The target is an Acinetobacter antitoxin Xre/MbcA/ParS-like toxin-binding domain-containing protein, or possibly one domain of it: MNRLEATAEQQRVLAKAVMNVTTQLNLTHVQLAEILGLDPLSMAQLEALPELDPHTETGQRAMFLVQIFKRLFAMTGGDAVWMQQFIHTRNQVSNGIPVEQMKSLDGMKNILAFLNMQ

The starting design is a 69-residue minibinder: SLEELLREVKKVAEEPEIKRLFEEGGITLEDIKQQVRYVFSFFGKKPLEEQVDLTIRALKYIAERRIAA

Folding the sequences together gives this model.
């Protein structure tokens, strides 16, 4: 038995989670496109049909973004100001600005590792 | 310093509106200490007033979620 494919419903769930994170963290369309590794046309297509396959590189980046958000949310009870301060300003733990660091997959992995050690 | 942040957060937590919210939401001293440690670890170089604000904001959100549960 092998069920490695993401269904359309699973893809819609992931995409919806990404859109919620974007709103909560106050990410611009450009920032989100950079985090997901999407050019502007692909980003517009995602907005028009919100489906993300977790087995693609874009979907893997989306999974890391959602996990970073979930950890921040757990730490703060959901306070958007706290989470936005972490994402958009220089951070002592990551030694950089997380939204800029998240433009690479390695950057997202490092941020998540730092948050999980808290 | 971490000790200064904890002291100032405790003082703000005694203000009447905040005290009522934290009591209703079951905010414990351990909750306060944990949020103080988080904020100091990430934002310890920011002005003390900003650290207090971030700590109190997180505690209010936690309290509100516990009340709603």
């Amino acid at each position: 038995m092998n069920r490695l494919e993401a269904t359309a419903e699973q893809q819609r769930v992931l995409a919806k989670a990404v859109m919620n994170v974007t709103t909560q963290l106050n990410l611009t369309h450009v920032q989100l496109a950079e985090i997901l590794g999407l050019d502007p046309l692909s980003m517009a297509q995602l907005e028009a049909l919100p489906e993300l396959d977790p087995h693609t590189e874009t979907g893997q980046r989306a999974m890391f973004l959602v996990q970073i958000f979930k950890r921040l949310f757990a730490m703060t009870g959901g306070d958007a100001v706290w989470m936005q301060q972490f994402i958009h300003t220089r951070n002592q733990v990551s030694n950089g600005i997380p939204v800029e660091q998240m433009k690479s997959l390695d950057g997202m992995k490092n941020i998540l590792a730092f948050l999980n050690m808290q | 310093s971490l000790e200064e942040l904890l002291r100032e957060v405790k003082k703000v937590a005694e203000e009447p509106e905040i005290k009522r919210l934290f009591e209703e939401g079951g905010i414990t001293l351990e909750d306060i200490k944990q949020q103080v440690r988080y904020v100091f670890s990430f934002f310890g170089k920011k002005p003390l007033e900003e650290q207090v604000d971030l700590t109190i904001r997180a505690l209010k959100y936690i309290a509100e979620r516990r009340i709603a549960a």

The site combines hydrophobic target residues, including Met75, Trp82, Phe86 and Leu115, with loops carrying Gly77, Asp79 and the stretch from Arg90 to Val93. The binder covers it with helix 3, helix 4 and the loop between them. All structures and outcomes here are computed rather than measured, with each effect judged by comparing predicted interfaces. Each change is made to the best design so far, which I call the template.

## Design 1: V39N

Val39, on binder helix 3, rests against the target's Trp82. The modeled complex suggests that V39N greatly loosens binding relative to the starting design. No reliable pose emerges, so the new contacts are unknown. Asparagine is close to valine in size, which points to its polar amide being a poor partner for the indole ring.

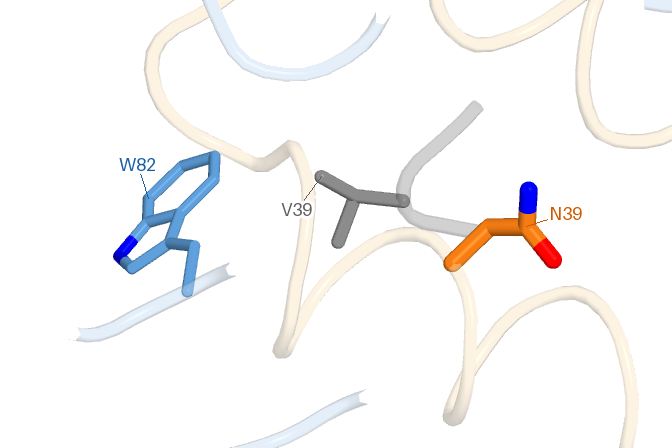
V39N beside target Trp82, with the old side chain in gray, the new one in orange and target residues in blue. Here and below, any dashes link polar atoms that lie close in one sampled model; only those that persist from model to model count as bonds in the text.

## Design 2: F42N

The binder's Phe42, a turn further along, sits among target Met75, Trp82, Phe86, Val93, Leu115 and Gln118. With F42N, the complex is predicted to form far less readily. The binder cannot be placed with confidence, presumably because a small amide cannot fill the largely hydrophobic space the ring occupies.

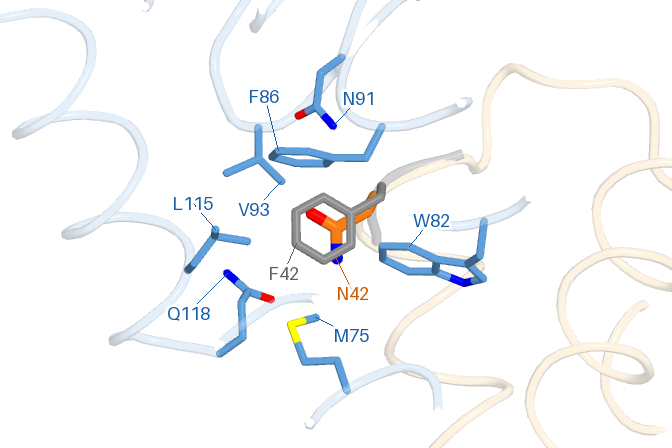
F42N laid onto the template's pose, with target residues including Met75, Trp82, Phe86, Val93 and Leu115.

## Design 3: K45D

Lys45, in the binder's loop, leans on target Gln92 and hydrogen bonds to it through the backbone. Should the binder carry K45D, its affinity is expected to rise sharply, and this design becomes the template. Asp45 still touches Gln92 but loses the hydrogen bond, so the contacts don't explain the gain. A negative charge may be more welcome near the target's Arg90, though no salt bridge appears.

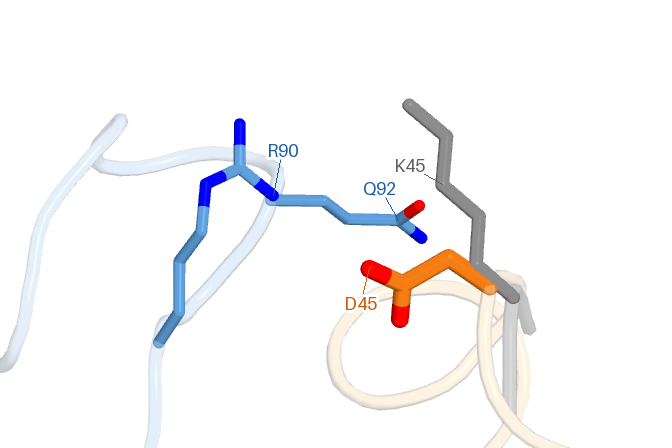
K45D with target Arg90 and Gln92.

## Design 4: F43L

At the end of helix 3, the binder's Phe43 lies against target Trp82, Gln85 and Phe86. The F43L variant is predicted to bind much less strongly than the K45D template. Its placement is too uncertain to read contacts from. Leucine is still hydrophobic, so the ring's size and flat shape probably matter here.

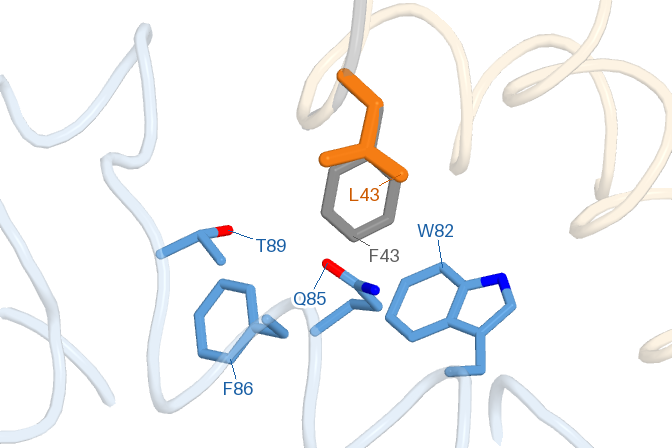
F43L overlaid on the template's pose, with target Trp82, Gln85, Phe86 and Thr89.

## Design 5: S41K

Ser41, on binder helix 3, hydrogen bonds to target Gln118 and, through its backbone, to Gln92. The model suggests that S41K tightens binding, so it joins K45D in the template. Lys41 keeps these bonds and adds packing against target Val93 and Gln118, although binder Phe42 loses touch with Trp82. The longer side chain likely helps by covering surface that serine cannot reach.

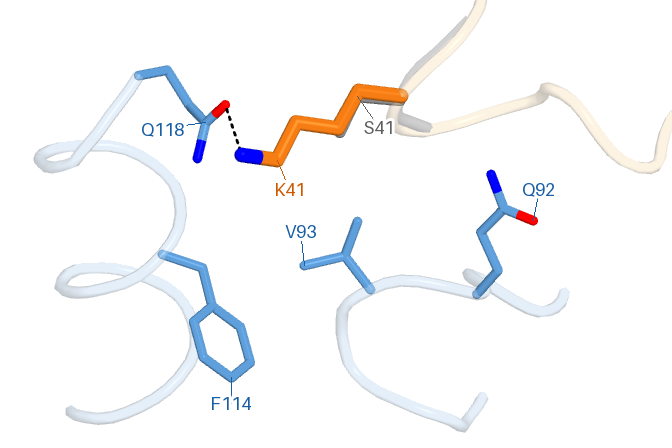
S41K with target Gln92, Val93, Phe114 and Gln118.

## Design 6: R57E

On helix 4, the binder's Arg57 lies against target Asp79 and Val81 and forms a salt bridge with the aspartate. With R57E, the complex is expected to form far less readily. There is no dependable pose, but reversing the charge would remove the salt bridge and could set two carboxylates against each other.

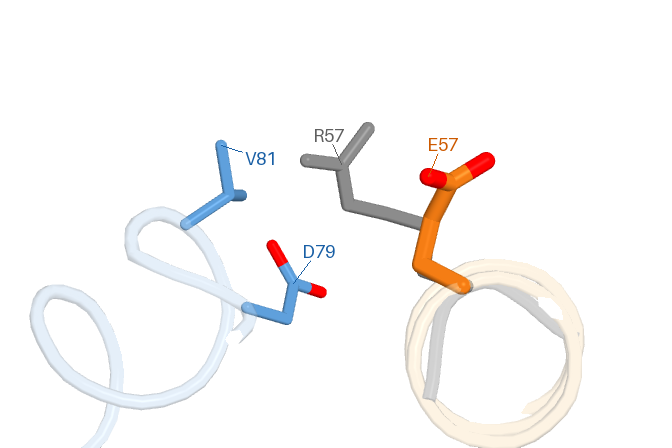
R57E laid onto the template's pose, beside target Asp79 and Val81.

## Design 7: R57Y

R57Y puts a neutral aromatic ring in place of the same arginine, the partner of target Asp79 and Val81. Should the binder carry it, predicted affinity falls steeply. Again the model settles on no trustworthy arrangement. Since tyrosine brings no negative charge, losing the salt bridge may be damaging enough without any repulsion.

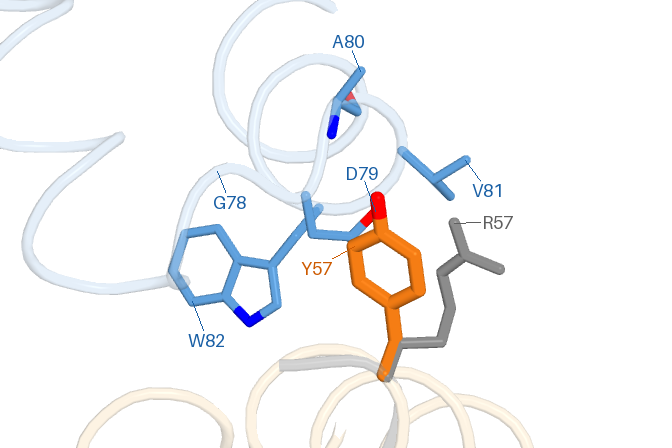
R57Y overlaid on the template's pose, with target Gly78, Asp79, Ala80, Val81 and Trp82.

## Design 8: I62G

Ile62, on binder helix 4, contacts target Thr76 in the current template. The I62G variant is computed to bind much less strongly. Gly62 makes no lasting contact, and new packing elsewhere (binder Phe42 on target Trp82, binder Leu54 on target Val81) does not compensate. Glycine removes the side chain and tends to destabilize helices, and either effect could be responsible.

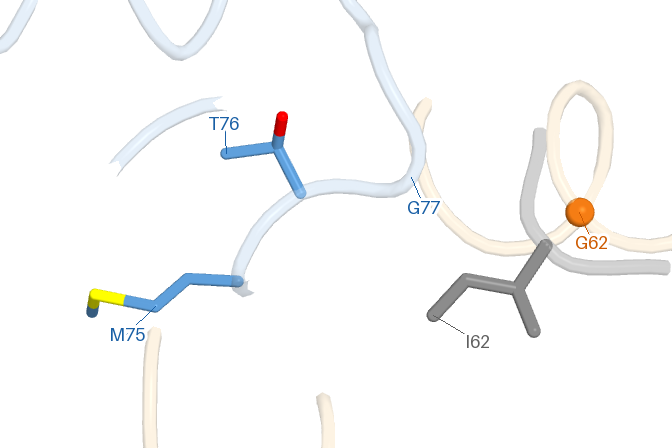
I62G with target Met75, Thr76 and Gly77.

## Design 9: Y38R

The binder's Tyr38, on helix 3, rests on target Met75 and Gln118. The modeled complex suggests that Y38R loosens binding considerably. Arg38 still touches Met75 and hydrogen bonds to its backbone, while binder Phe42 regains Trp82. However, the new positive charge lands near the target's Arg71, and that repulsion plausibly outweighs the added contacts.

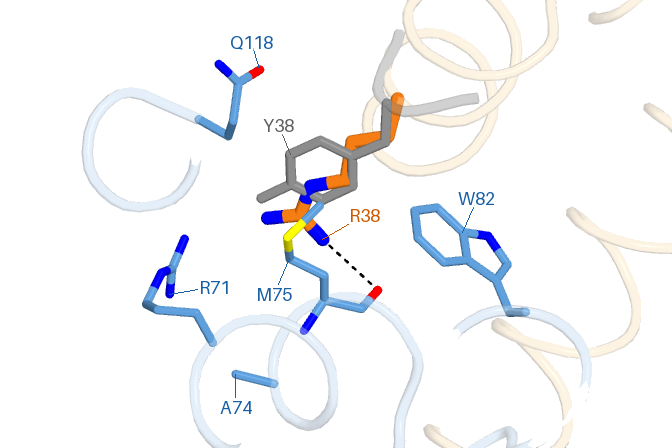
Y38R with target Arg71, Ala74, Met75, Trp82 and Gln118.

## Design 10: Q35V

Gln35, earlier in binder helix 3, hydrogen bonds to the backbone of target Met75. With Q35V, the complex is predicted to form much less readily, and no convincing pose is found. Valine's side chain cannot make that bond, and its branched shape is less suited to a helix, so both may contribute.

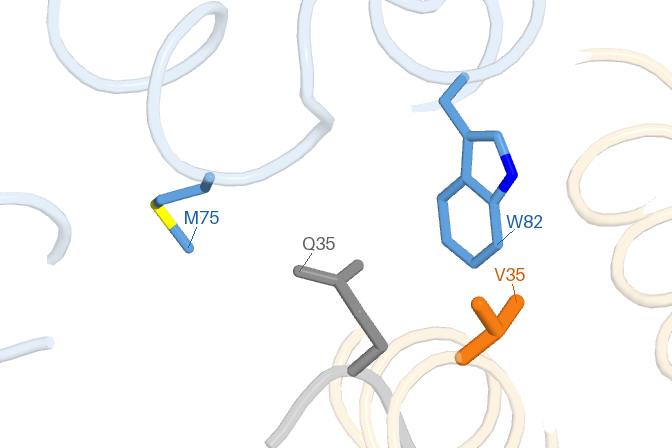
Q35V with target Met75 and Trp82.

## Design 11: K46S

The binder's loop residue Lys46 only grazes target Thr89 and Arg90 in this template. Should the binder carry K46S, its affinity is expected to drop sharply. The pose becomes uncertain, and such faint contacts don't account for so large a loss. Lys46 does hydrogen bond to target Gln85 in the starting design, so its reach toward this polar edge may matter.

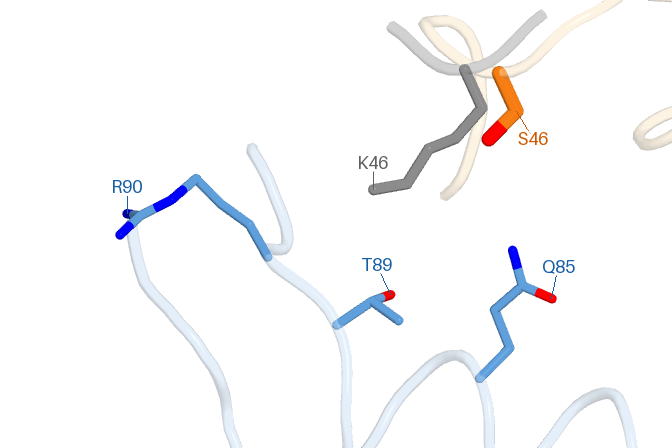
K46S with target Gln85, Thr89 and Arg90.

## Design 12: E50R

Glu50, near the start of binder helix 4, just brushes target Gln85. The E50R variant is predicted to bind far less strongly. Arg50 finds no stable partner on the target, the binder shifts, and its Arg57 stops packing against target Asp79. Another positive charge near the binder's own Lys46 may disturb how this region sits, though that is speculative.

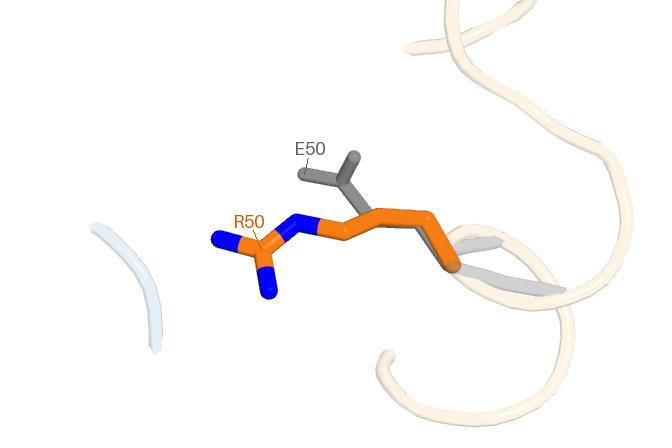
E50R with the earlier binder laid onto the new pose, and no target residue near enough to draw.

## Design 13: Y61K

Tyr61, on binder helix 4, lies across target Gly77, Gly78 and Asp79. The modeled complex suggests that Y61K tightens binding substantially, and it is carried forward with S41K and K45D.

Lys61 touches Gly77 and Asp79, and its charge probably suits this acidic spot, although no salt bridge is seen. Farther away, binder Lys41 gains hydrogen bonds to the backbones of target Phe114 and Met117, and the backbone of binder Phe42 bonds to target Asn91. Binder Tyr38 and Lys41 both stop packing against target Gln118. Part of the benefit may come from this wider adjustment.

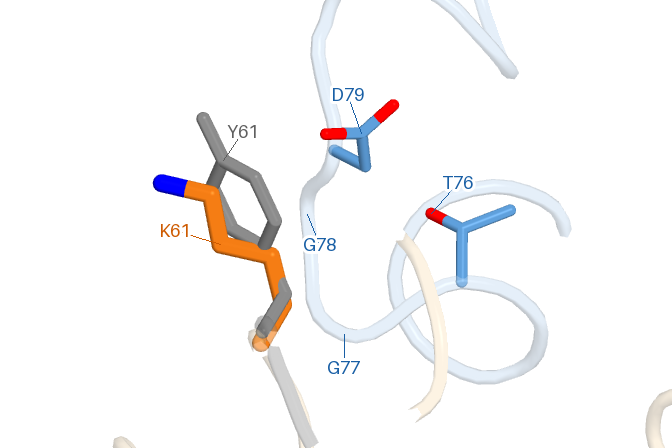
Y61K with target Thr76, Gly77, Gly78 and Asp79.

## Design 14: R57M

In the updated template, binder Arg57 still pairs with target Asp79 and leans on Val81. With R57M, the complex is expected to form far less readily. Met57 keeps the Val81 contact but loses Asp79. Elsewhere, binder Tyr38 loses a hydrogen bond to target Arg71, and binder Lys41 trades Phe114 and Met117 for Gln118. A long, flexible side chain is apparently insufficient without the charge.

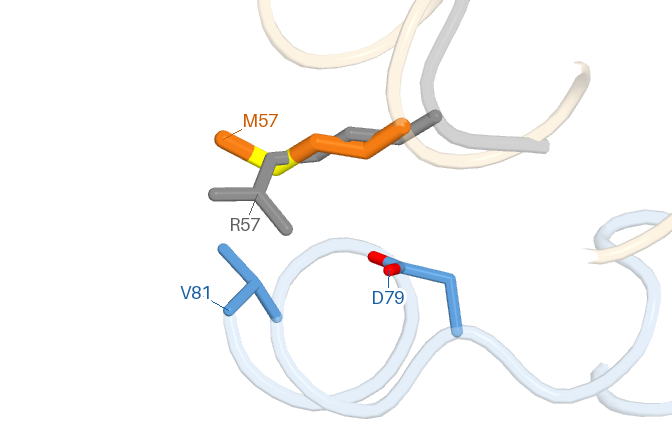
R57M with target Asp79 and Val81.

## Design 15: F43L

F43L now goes into a template that also has Lys41 and Lys61, where binder Phe43 still contacts target Trp82, Gln85 and Phe86. Should this binder carry the change, its predicted affinity falls, though less severely than in design 4. Leu43 reaches only Trp82. Binder Tyr38 and Lys41 lose their bonds to target Arg71, Phe114 and Met117, while binder Lys46 picks up Gln85 and Thr89. The improved surroundings may cushion the change, but leucine seems too small in both settings.

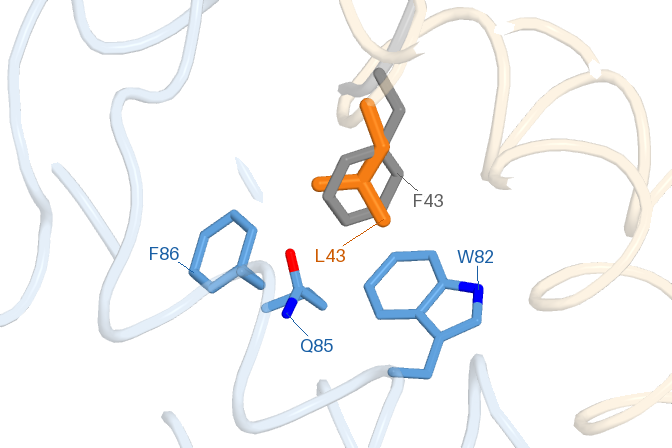
F43L with target Trp82, Gln85 and Phe86.

## Design 16: R57N

R57N substitutes a short, neutral amide for the binder arginine that spans target Val81 and Asp79. This variant is computed to bind much less strongly. Asn57 hardly reaches Asp79, and binder Gln35, Tyr38 and Lys41 lose hydrogen bonds to target Met75, Arg71 and Phe114, respectively, while contacts with Gln118 increase. Polarity alone appears to be no substitute for arginine's length and charge.

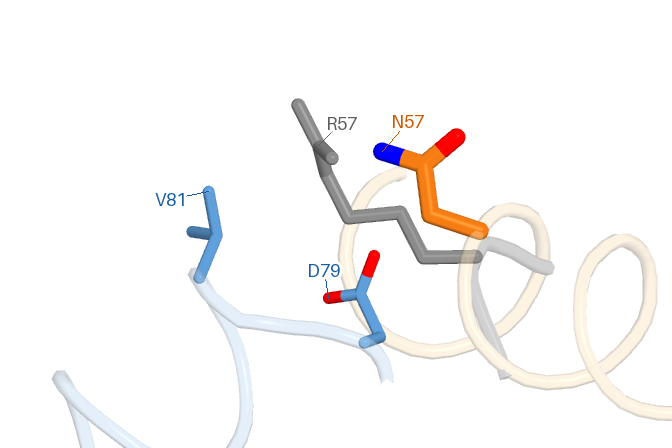
R57N with target Asp79 and Val81.

## Design 17: F40R

Phe40, on binder helix 3, hydrogen bonds to target Gln92 through its backbone. The model suggests that F40R leaves binding about unchanged, so the template keeps phenylalanine. Arg40 makes the same bond, and so different a residue is probably tolerated because the contact doesn't involve the side chain.

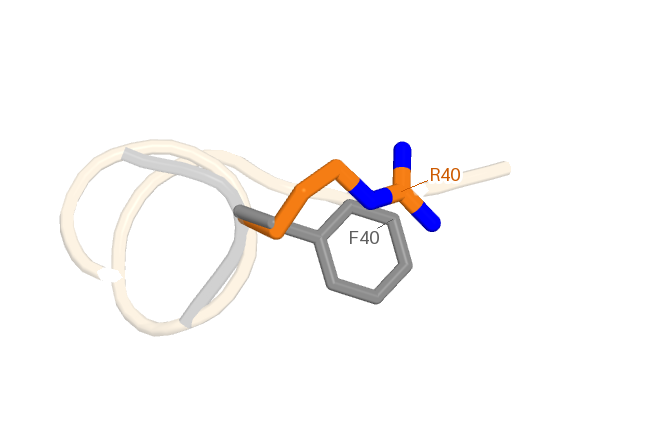
F40R, with no target residue close enough to be drawn.

## Design 18: F40Y

F40Y adds a hydroxyl to the same binder residue, whose backbone meets target Gln92. With this change, the complex is predicted to form about as readily, and the template stays as it is. Tyr40 only skims Gln92, which suggests that neither this side chain nor its backbone bond contributes much.

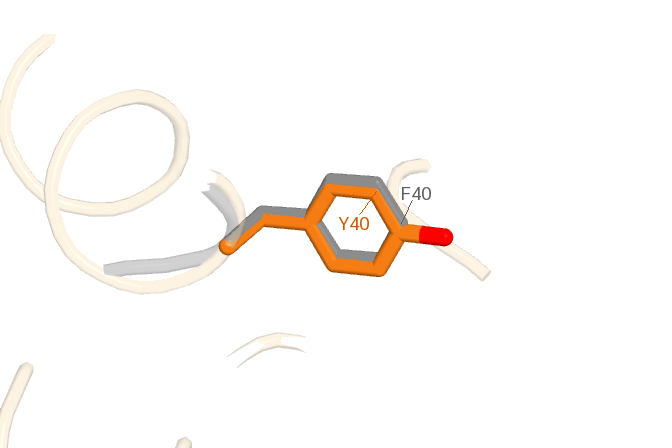
F40Y, with no target residue within drawing range.

## What the predictions favor

The best design combines S41K, K45D and Y61K. Its interface is modeled with confidence, and it is predicted to bind far more strongly than the starting design.

Its sequence is: SLEELLREVKKVAEEPEIKRLFEEGGITLEDIKQQVRYVFKFFGDKPLEEQVDLTIRALKKIAERRIAA

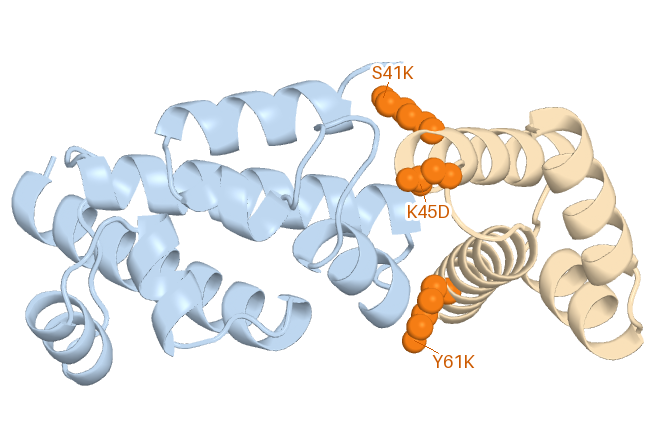
The whole final complex, with the target in pale blue, the binder in pale orange and the side chains changed by S41K, K45D and Y61K as orange spheres.

The predictions favor a hydrophobic center on binder helix 3. Val39 meets target Trp82, while Phe42 and Phe43 together cover Met75, Trp82, Phe86 and Leu115. Asparagine at 39 or 42 is strongly disfavored, and even leucine falls short at 43. Beside this center, the preference is for Gln35, which bonds to the target's Met75 backbone, and for Tyr38 over a positive residue next to target Arg71.

On helix 4, they favor long, positive side chains facing target Asp79. Arg57 has the best support, since acidic, aromatic, hydrophobic and neutral polar replacements all fare far worse, and lysine is preferred to tyrosine at 61. This preference is local, as arginine in place of Glu50 is heavily penalized. Stripping Ile62 to glycine is also costly.

Around the target's Arg90 to Val93 loop and its C-terminal end, the favored binder residues are a far-reaching lysine at 41, aspartate at 45 and lysine rather than serine at 46. Position 40 accepts arginine or tyrosine with little predicted effect, but positions 46 and 50 suggest caution before treating any lightly contacting residue as free to change.